The site on this lipocalin-like domain-containing protein from Phycisphaerae poses a problem of mixed chemistry. Its strands present hydrophobic side chains alongside charged ones, and its loops are rich in acidic and other polar groups. A binder has to cover the nonpolar surface while compensating any polar groups that it shields from water.

Target sequence: MKNTTISLLVPTLVFAILGGCQSGPGSTRHDHAAHADDANAARQLEQVKAMAGTWYLADAEDGDAPTAIYRVVANETAVEERLFPGQAKEMITMYFIDEGRLTLTHFCALGNQPTMGAVDGEPDEINFGFIGITDLASPTSQHMHEHTLEFHDDPDRVDSTWILWNDGAEAERRLFPLERRMVMTD

Starting minibinder, 93 residues: MDEELSKELNELVDEADKKSEKAKGYLVMMGPIENIRSVKRGLEILIDKDLGVNPDELSEEEAIEKYKAILEFIKSGASEEEFKKFIRELFGK

Computed backbone of the complex, before any changes:
Amino acid sequence: MKNTTISLLVPTLVFAILGGCQSGPGSTRHDHAAHADDANAARQLEQVKAMAGTWYLADAEDGDAPTAIYRVVANETAVEERLFPGQAKEMITMYFIDEGRLTLTHFCALGNQPTMGAVDGEPDEINFGFIGITDLASPTSQHMHEHTLEFHDDPDRVDSTWILWNDGAEAERRLFPLERRMVMTD
Amino acid sequence: MDEELSKELNELVDEADKKSEKAKGYLVMMGPIENIRSVKRGLEILIDKDLGVNPDELSEEEAIEKYKAILEFIKSGASEEEFKKFIRELFGK
Repeated sequence: MKNTTISLLVPTLVFAILGGCQSGPGSTRHDHAAHADDANAARQLEQVKAMAGTWYLADAEDGDAPTAIYRVVANETAVEERLFPGQAKEMITMYFIDEGRLTLTHFCALGNQPTMGAVDGEPDEINFGFIGITDLASPTSQHMHEHTLEFHDDPDRVDSTWILWNDGAEAERRLFPLERRMVMTD
Repeated sequence: MDEELSKELNELVDEADKKSEKAKGYLVMMGPIENIRSVKRGLEILIDKDLGVNPDELSEEEAIEKYKAILEFIKSGASEEEFKKFIRELFGK
């Protein structure tokens, strides 16, 4: 589904008559609209589902706590990410498809809940751009604005990046080079 | 790094979190303190990349000392501008 493109302003009836104009125009790296986005969103959600498991920082030593846990939930319609699981500042991110777009809502230790959607990117990464937010004190208040998952050839290696905004611009970013491991029993 | 030092540092983080609204985002980005590696990663986040400081090259003692100094400075209630200046001075830049 094309939600914000200028090509969506072409009346659907006219587009149906001129069918190819909206479905094929100059979309270089971007698949248009609901048809391509639906298939792409499903593929992207499957990439996140494949992250099910317990992830450590790549340089974590034996005995270090896991950095993130991913679980497939909600009758396989969503993935739950727990960042810093079991700790006071544990944060939860839910990944799901909304109107043909892989979408996340992040429950942040900053006390707000940004929602982001996948944007165009290479098959080995998912870039999430800002859609909206709840519980933001003011438009310039701090929040996580962007998120990226970068998938390695090794399925047990994924790089996760969060981007903090302050005063309407990027203030900081944190890369988590993640490695999936067996949970160690103490 | 032993559990008692880890608790001490995390308590300082909690205190700092209460003192500076502007610093809260940095503290969230730094993440929890579990070991010396997490301390050094936290320093890496706080150090502007153009300062040319590599936290991995600090001794454990130096890394912990710098980290404590940063948290104590945040507890003073300093402004974001004062905080950024403090970081540059702390690392001799």

All structures and binding outcomes here are predicted computationally, and none is measured.

In the starting model, the binder's second helix sets Val28 against target Met91 and Leu110, and Met29 against a patch that includes target Met144, Leu164 and Arg174. From the third helix, binder Arg37 pairs with target Glu61 and Asp64, and binder Arg41 with target Asp59. Each candidate is made from, and compared with, the best design so far, called the template.

## Candidate 1

G25Q, M30V and R41Q together put the design far behind the template in the prediction. In the template, the backbones of binder Gly25 and Met30 hydrogen-bond to target Gln142 and Arg174 respectively, and binder Arg41 forms its salt bridge. The candidate cannot be placed reliably on the target, so its contacts are unknown and no one mutation can be blamed.

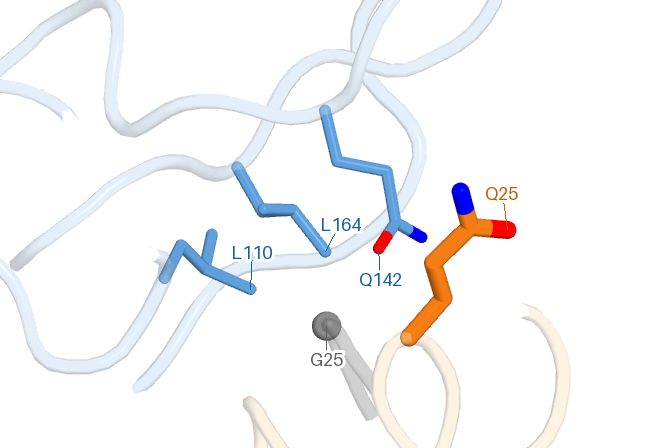
G25Q overlaid on the template's pose, with the old residue in gray, the new one in orange, and target Leu110, Gln142 and Leu164 in blue. Here and below, any dashes link polar atoms that lie close in one sampled model; some don't hold up in repeat predictions, and the text doesn't count them.

## Candidate 2

With V13L, Y26R and E34R, predicted affinity falls. Binder Tyr26 lies against target Glu172, which the replacement arginine only grazes. Binder residue 34 trades a hydrogen bond to target Gln87 for one to the backbone of target Gly63, while binder residue 13 stays off the interface. The pose shifts, and binder Lys22 loses its links to target Gln142 and Asp167, losses that may outweigh the new contacts.

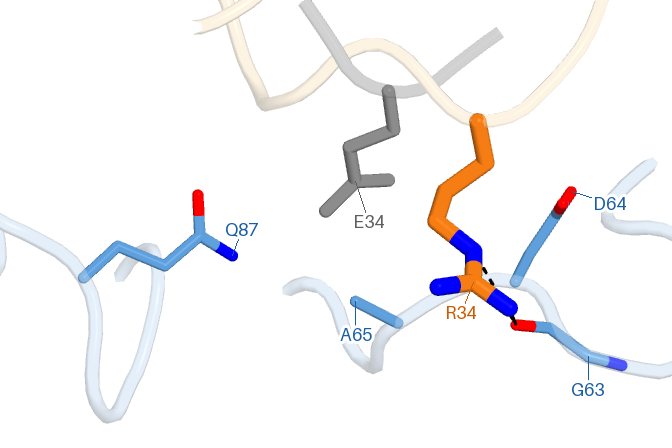
E34R with target Gly63, Asp64, Ala65 and Gln87.

## Candidate 3

R41L alone makes predicted affinity fall sharply. Leucine removes a positive charge near target Arg174, but it also gives up the salt bridge to target Asp59, and no dependable pose emerges. The salt bridge appears to be worth much more than any relief from repulsion.

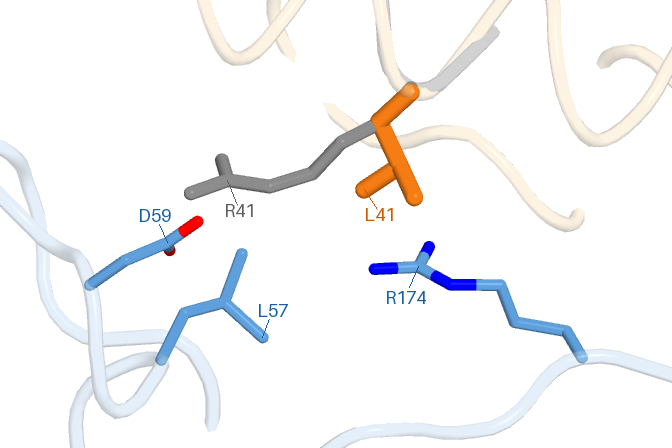
R41L beside target Leu57, Asp59 and Arg174.

## Candidate 4

The combination of M29F, R37K and E60D comes out ahead in the prediction and becomes the template. Binder Phe29 keeps the methionine's packing against target Met144, Leu164, Glu172 and Arg174 and reaches target Phe176, though a backbone hydrogen bond to Arg174 disappears. Binder Lys37 hydrogen-bonds to the backbone of target Asp59 in place of the arginine's salt bridges, and binder residue 60 has no lasting target contact.

The binder also shifts, releasing the bonds from its residues 22 and 25 to target Gln142 and bonding to target Lys89 through the backbones of its Leu27 and Met30. A broad aromatic ring plausibly suits the hydrophobic strand surface, but its contribution is not isolated.

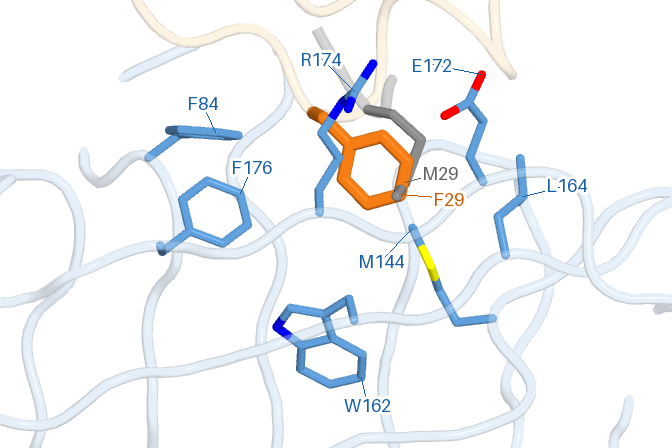
M29F among target Met144, Trp162, Leu164, Glu172, Arg174 and Phe176.

## Candidate 5

Predicted affinity falls with the single mutation I45Q. Binder Ile45 rests against target Arg174, and glutamine keeps that contact while adding a hydrogen bond to target Glu172. The bond may not repay the cost of stripping water from an amide, a cost that isoleucine avoids.

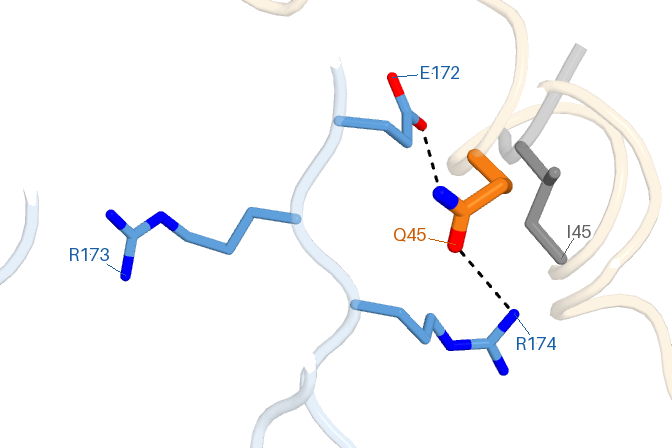
I45Q with target Glu172, Arg173 and Arg174.

## Candidate 6

A candidate carrying L27I, R41Q and E44D lands far behind in the prediction. In the template, binder Leu27 bonds to target Lys89 through its backbone, binder Arg41 engages target Leu57 and Asp59, and binder Glu44 just brushes target Arg174. The new complex is too uncertain to interpret. Given R41L, the missing arginine is the likeliest cause.

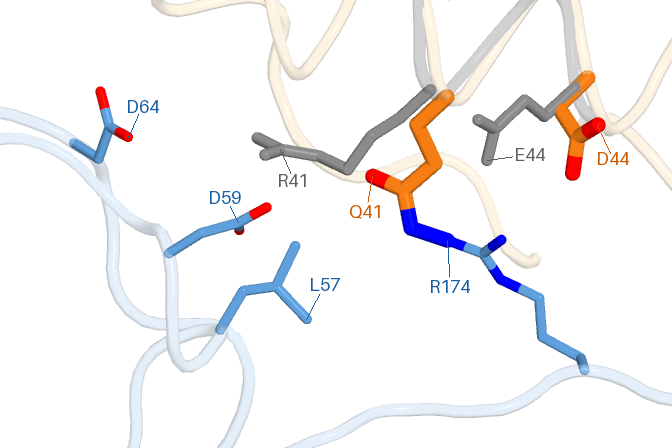
R41Q and E44D near target Leu57, Asp59, Asp64 and Arg174.

## Candidate 7

When P32T is paired with I45W, predicted affinity falls steeply. Binder Pro32 and Ile45 sit against target Gln87 and Arg174 respectively in the template, whereas the candidate finds no well-defined placement. Losing proline may loosen the binder's loop, or tryptophan may be too bulky.

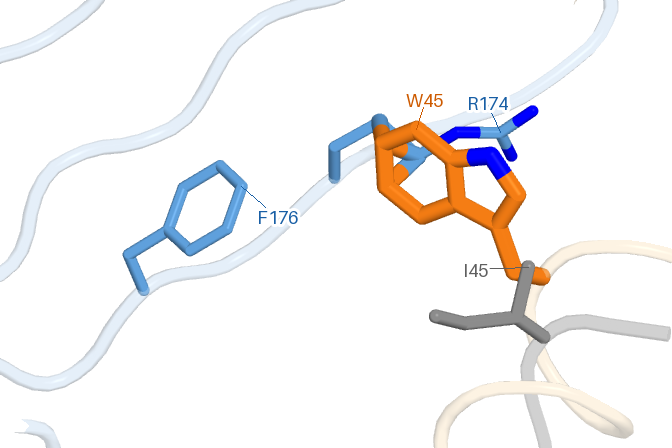
I45W with target Arg174 and Phe176.

## Candidate 8

E34G, I45F and E80S leave the design behind in the prediction. Glycine at binder position 34 gives up contacts with target Asp64 and Ala65, including a hydrogen bond to the Ala65 backbone. Binder Phe45 adds a backbone hydrogen bond to target Arg174 and reaches target Phe176, binder Lys37 gains a salt bridge to target Asp59, and binder residue 80 remains out of contact. The loss in the loop may outweigh these gains, or the ring may itself fit poorly.

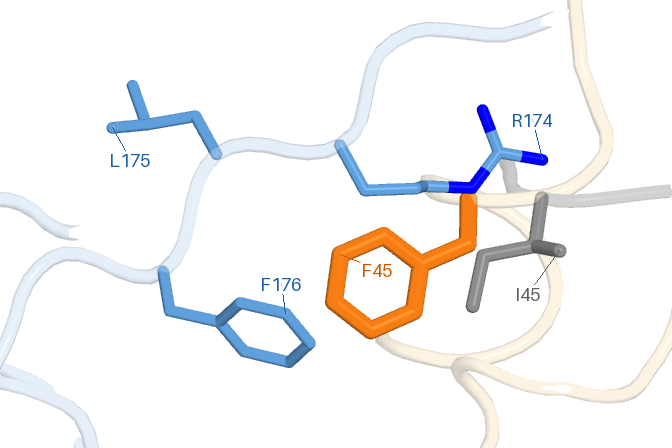
I45F beside target Arg174, Leu175 and Phe176.

## Candidate 9

On its own, V28L comes out behind in the prediction. Binder Val28 nestles against target Met91, Leu110 and Met144, and leucine touches these along with target Cys108 and Ala109. The wider contact does not explain the result, although the longer side chain may crowd a space that valine already fills.

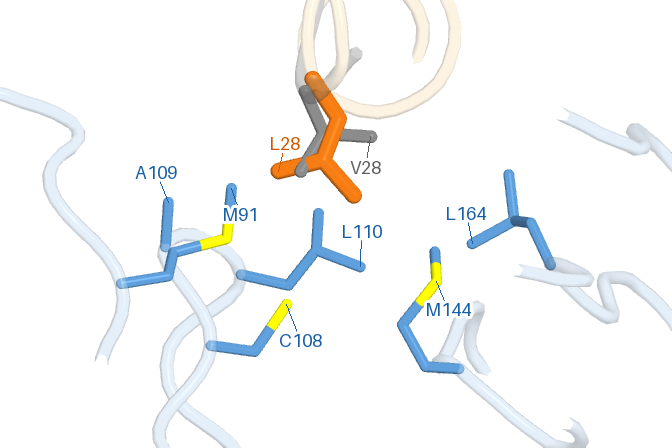
V28L among target Met91, Cys108, Ala109, Leu110 and Met144.

## Candidate 10

E21Q, R41H and K49N bring a large fall in predicted affinity. Binder residue 21 loses its backbone hydrogen bond to target Gln142, and binder residue 49 has no stable partner in either form. Binder His41 hydrogen-bonds to target Asp59 but lacks the salt bridge and the packing against target Leu57. A shorter, mostly neutral side chain is probably a poor substitute for arginine.

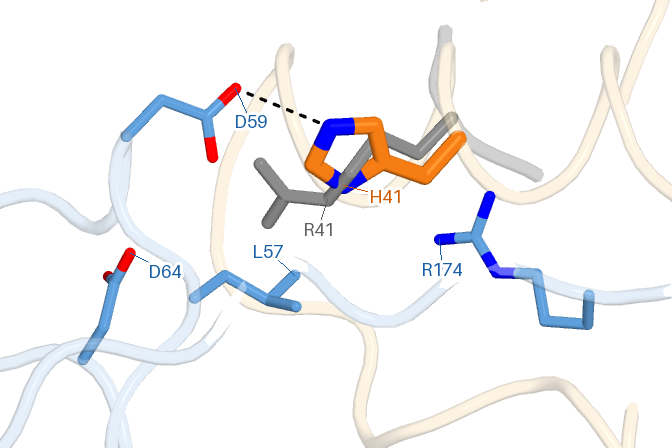
R41H with target Leu57, Asp59, Asp64 and Arg174.

## Candidate 11

With R41N as its only mutation, the design comes out far behind in the prediction. Asparagine scarcely reaches target Leu57 and Asp59, both of which arginine engages. Binder Lys37 switches from the backbone of Asp59 to a salt bridge with it, without rescuing the design. This suggests that binder position 41 needs both length and charge.

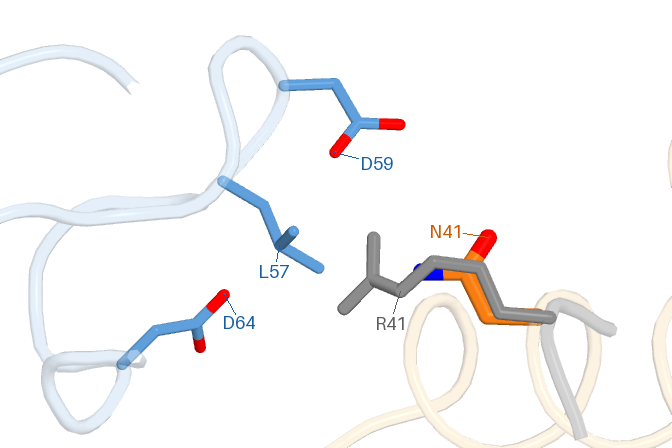
R41N near target Leu57, Asp59 and Asp64.

## Candidate 12

Predicted affinity rises with E34Q and I87V, and both enter the template. Binder Gln34 preserves the glutamate's packing against target Asp64 and Ala65 and its hydrogen bond to the Ala65 backbone, without placing a negative charge next to Asp64. Relief of that repulsion is the likely explanation. Binder residue 87 lies off the interface, though an indirect contribution is possible.

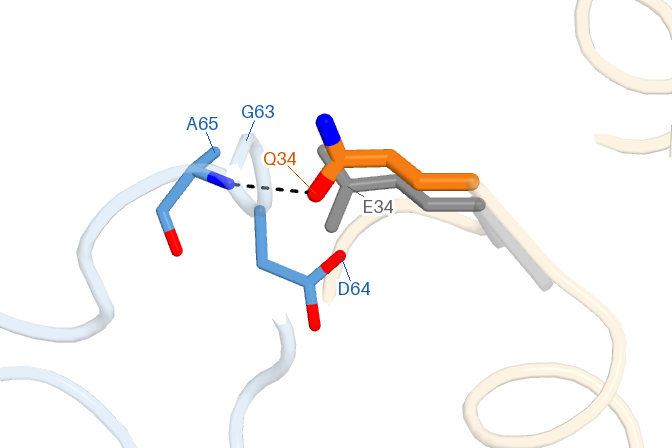
E34Q beside target Gly63, Asp64 and Ala65.

## Candidate 13

L46E with I47H finishes far behind in the prediction. Neither binder Leu46 nor Ile47 touches the target consistently, and the candidate yields no trustworthy pose, so contacts offer no explanation. Polar replacements may disturb the binder's own packing at the end of its third helix.

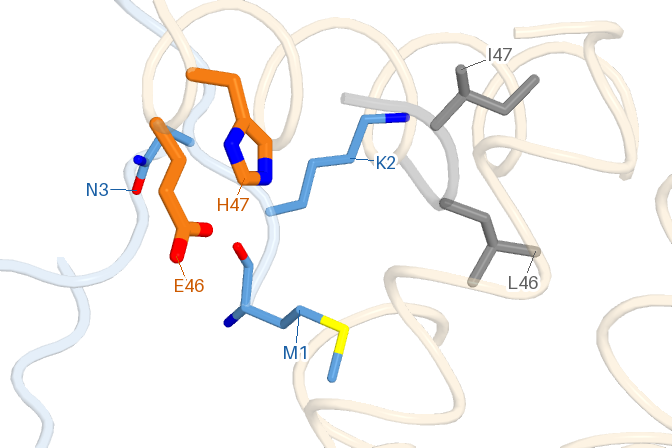
L46E and I47H overlaid on the template's pose, with target Met1, Lys2 and Asn3.

## Candidate 14

After Y26F, M30A and L46I, predicted affinity falls. Binder residues 26 and 46 have no persistent target contact before or after, and binder Ala30 retains the backbone hydrogen bond to target Lys89. Elsewhere, packing is lost between binder Val28 and target Leu110, and between binder Lys37 and target Asp59. The mutations may act indirectly, by altering how the helices sit.

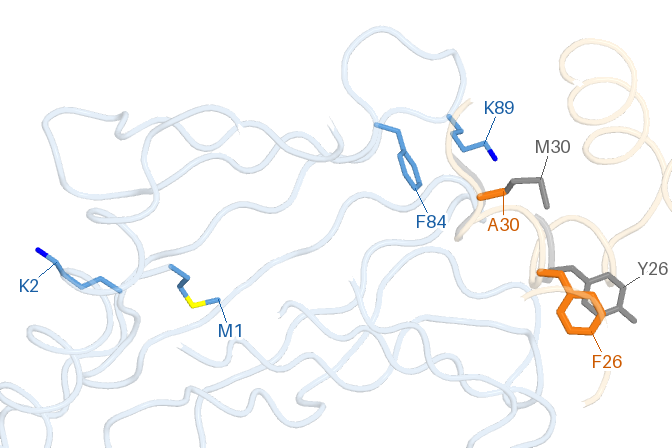
M30A and Y26F with target Met1, Lys2, Phe84 and Lys89.

## Candidate 15

The prediction places Q34N plus L43Q far behind the template. Binder Asn34 still hydrogen-bonds to the backbone of target Ala65 but no longer packs against that residue, and binder Lys37 loses its packing against target Asp59. These changes seem modest for so large an effect. Binder residue 43 is outside the interface, so a glutamine there may instead weaken the fold.

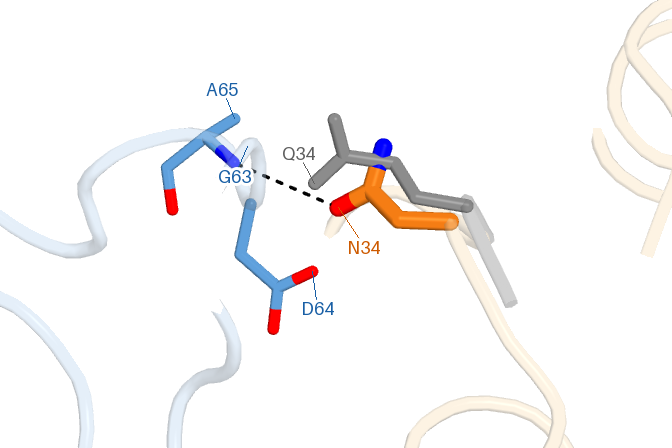
Q34N with target Gly63, Asp64 and Ala65.

## Candidate 16

E44Y and F83L leave predicted affinity essentially unchanged, and the template is retained. Binder residue 44 only skims target Arg174 as either glutamate or tyrosine, and binder residue 83 has no regular target contact. Packing between binder Lys37 and target Asp59 is lost again, which suggests that it matters little.

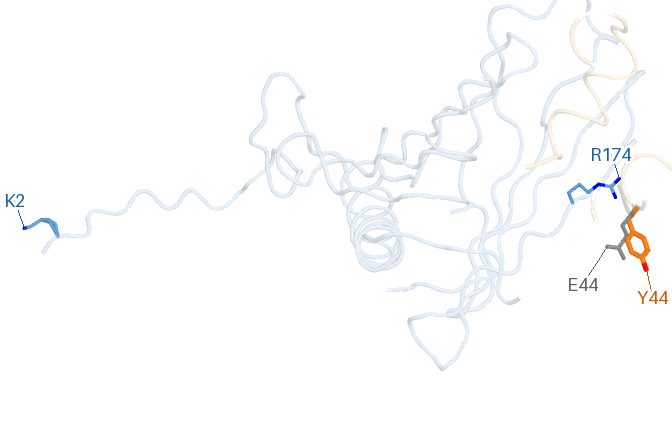
E44Y near target Lys2 and Arg174.

## Candidate 17

Tested alone, Y26F comes out about level in the prediction and is not carried forward. The phenylalanine settles against target Glu172, where the template's tyrosine has no stable contact, but brings no evident benefit. The fall in candidate 14 therefore probably involves M30A, L46I or the combination.

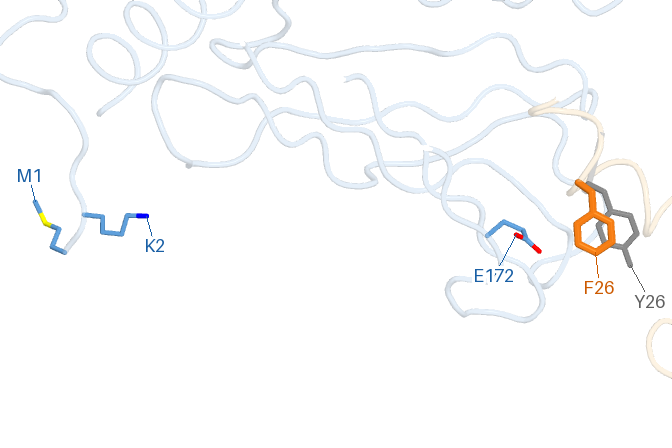
Y26F with target Met1, Lys2 and Glu172.

## Candidate 18

K22F moves the design ahead in the prediction and is kept. Both lysine and phenylalanine make only glancing contact with target Gln142, so the interface contacts do not account for the gain. An effect within the binder's second helix is possible.

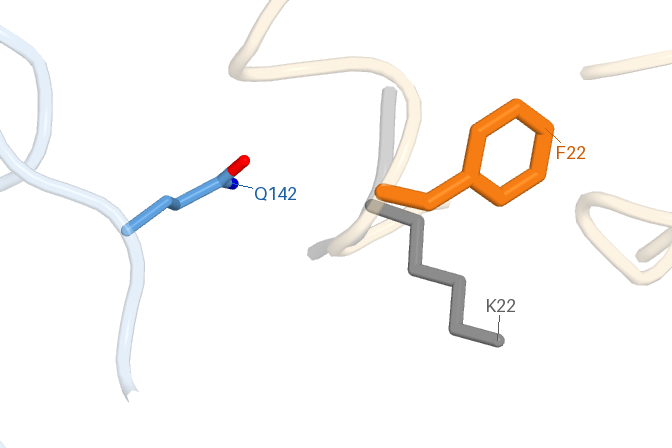
K22F beside target Gln142.

## The resulting design

Candidate 18 is the best design overall, carrying K22F, M29F, E34Q, R37K, E60D and I87V. It comes out far ahead of the starting design in the prediction, and its interface is modelled with confidence.

Final sequence: MDEELSKELNELVDEADKKSEFAKGYLVFMGPIQNIKSVKRGLEILIDKDLGVNPDELSDEEAIEKYKAILEFIKSGASEEEFKKFVRELFGK

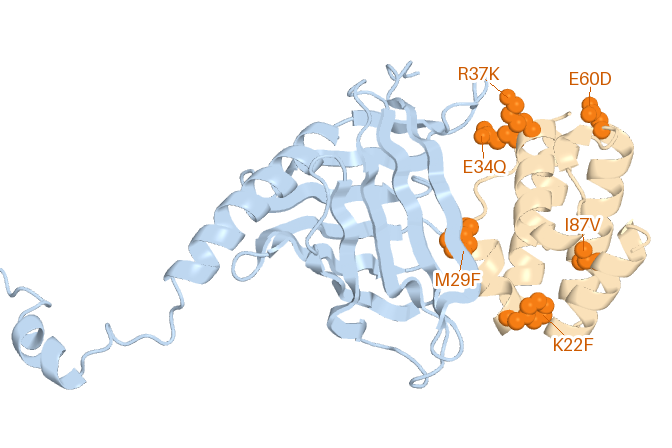
The whole final complex, with the target in pale blue, the binder in pale orange and the side chains that differ from the start as orange spheres.

## What the predictions favor

The clearest preference is for arginine at binder position 41, lying against target Leu57 and pairing with target Asp59. Every candidate that replaces it shows a large fall in predicted affinity, including the single mutations to leucine and asparagine.

Over the target's strands, the predictions favor hydrophobic side chains of matched size. On the binder, valine is preferred to leucine at 28 and isoleucine to glutamine at 45, where aromatic replacements appear only in combinations that fall behind. Phenylalanine at 29, spanning target Met144, Trp162, Leu164 and Phe176, belongs to a favored combination, as does lysine at 37, which pairs with target Glu61 in the final model.

Next to target Asp64, the predictions point to a neutral side chain long enough to retain packing, such as glutamine at binder position 34, although this change is never tested alone. Backbone hydrogen bonds from binder Glu21 to target Gln142, and from binder Leu27 and Met30 to target Lys89, also support the modelled interface. Phenylalanine is favored at binder position 22 for reasons that remain unclear.

The predictions argue against losing the arginine salt bridge, placing an acid beside target Asp64, and enlarging side chains merely to add contacts. More tentatively, they disfavor polar replacements for binder Leu43, Leu46 and Ile47, which may support the fold that presents the interface.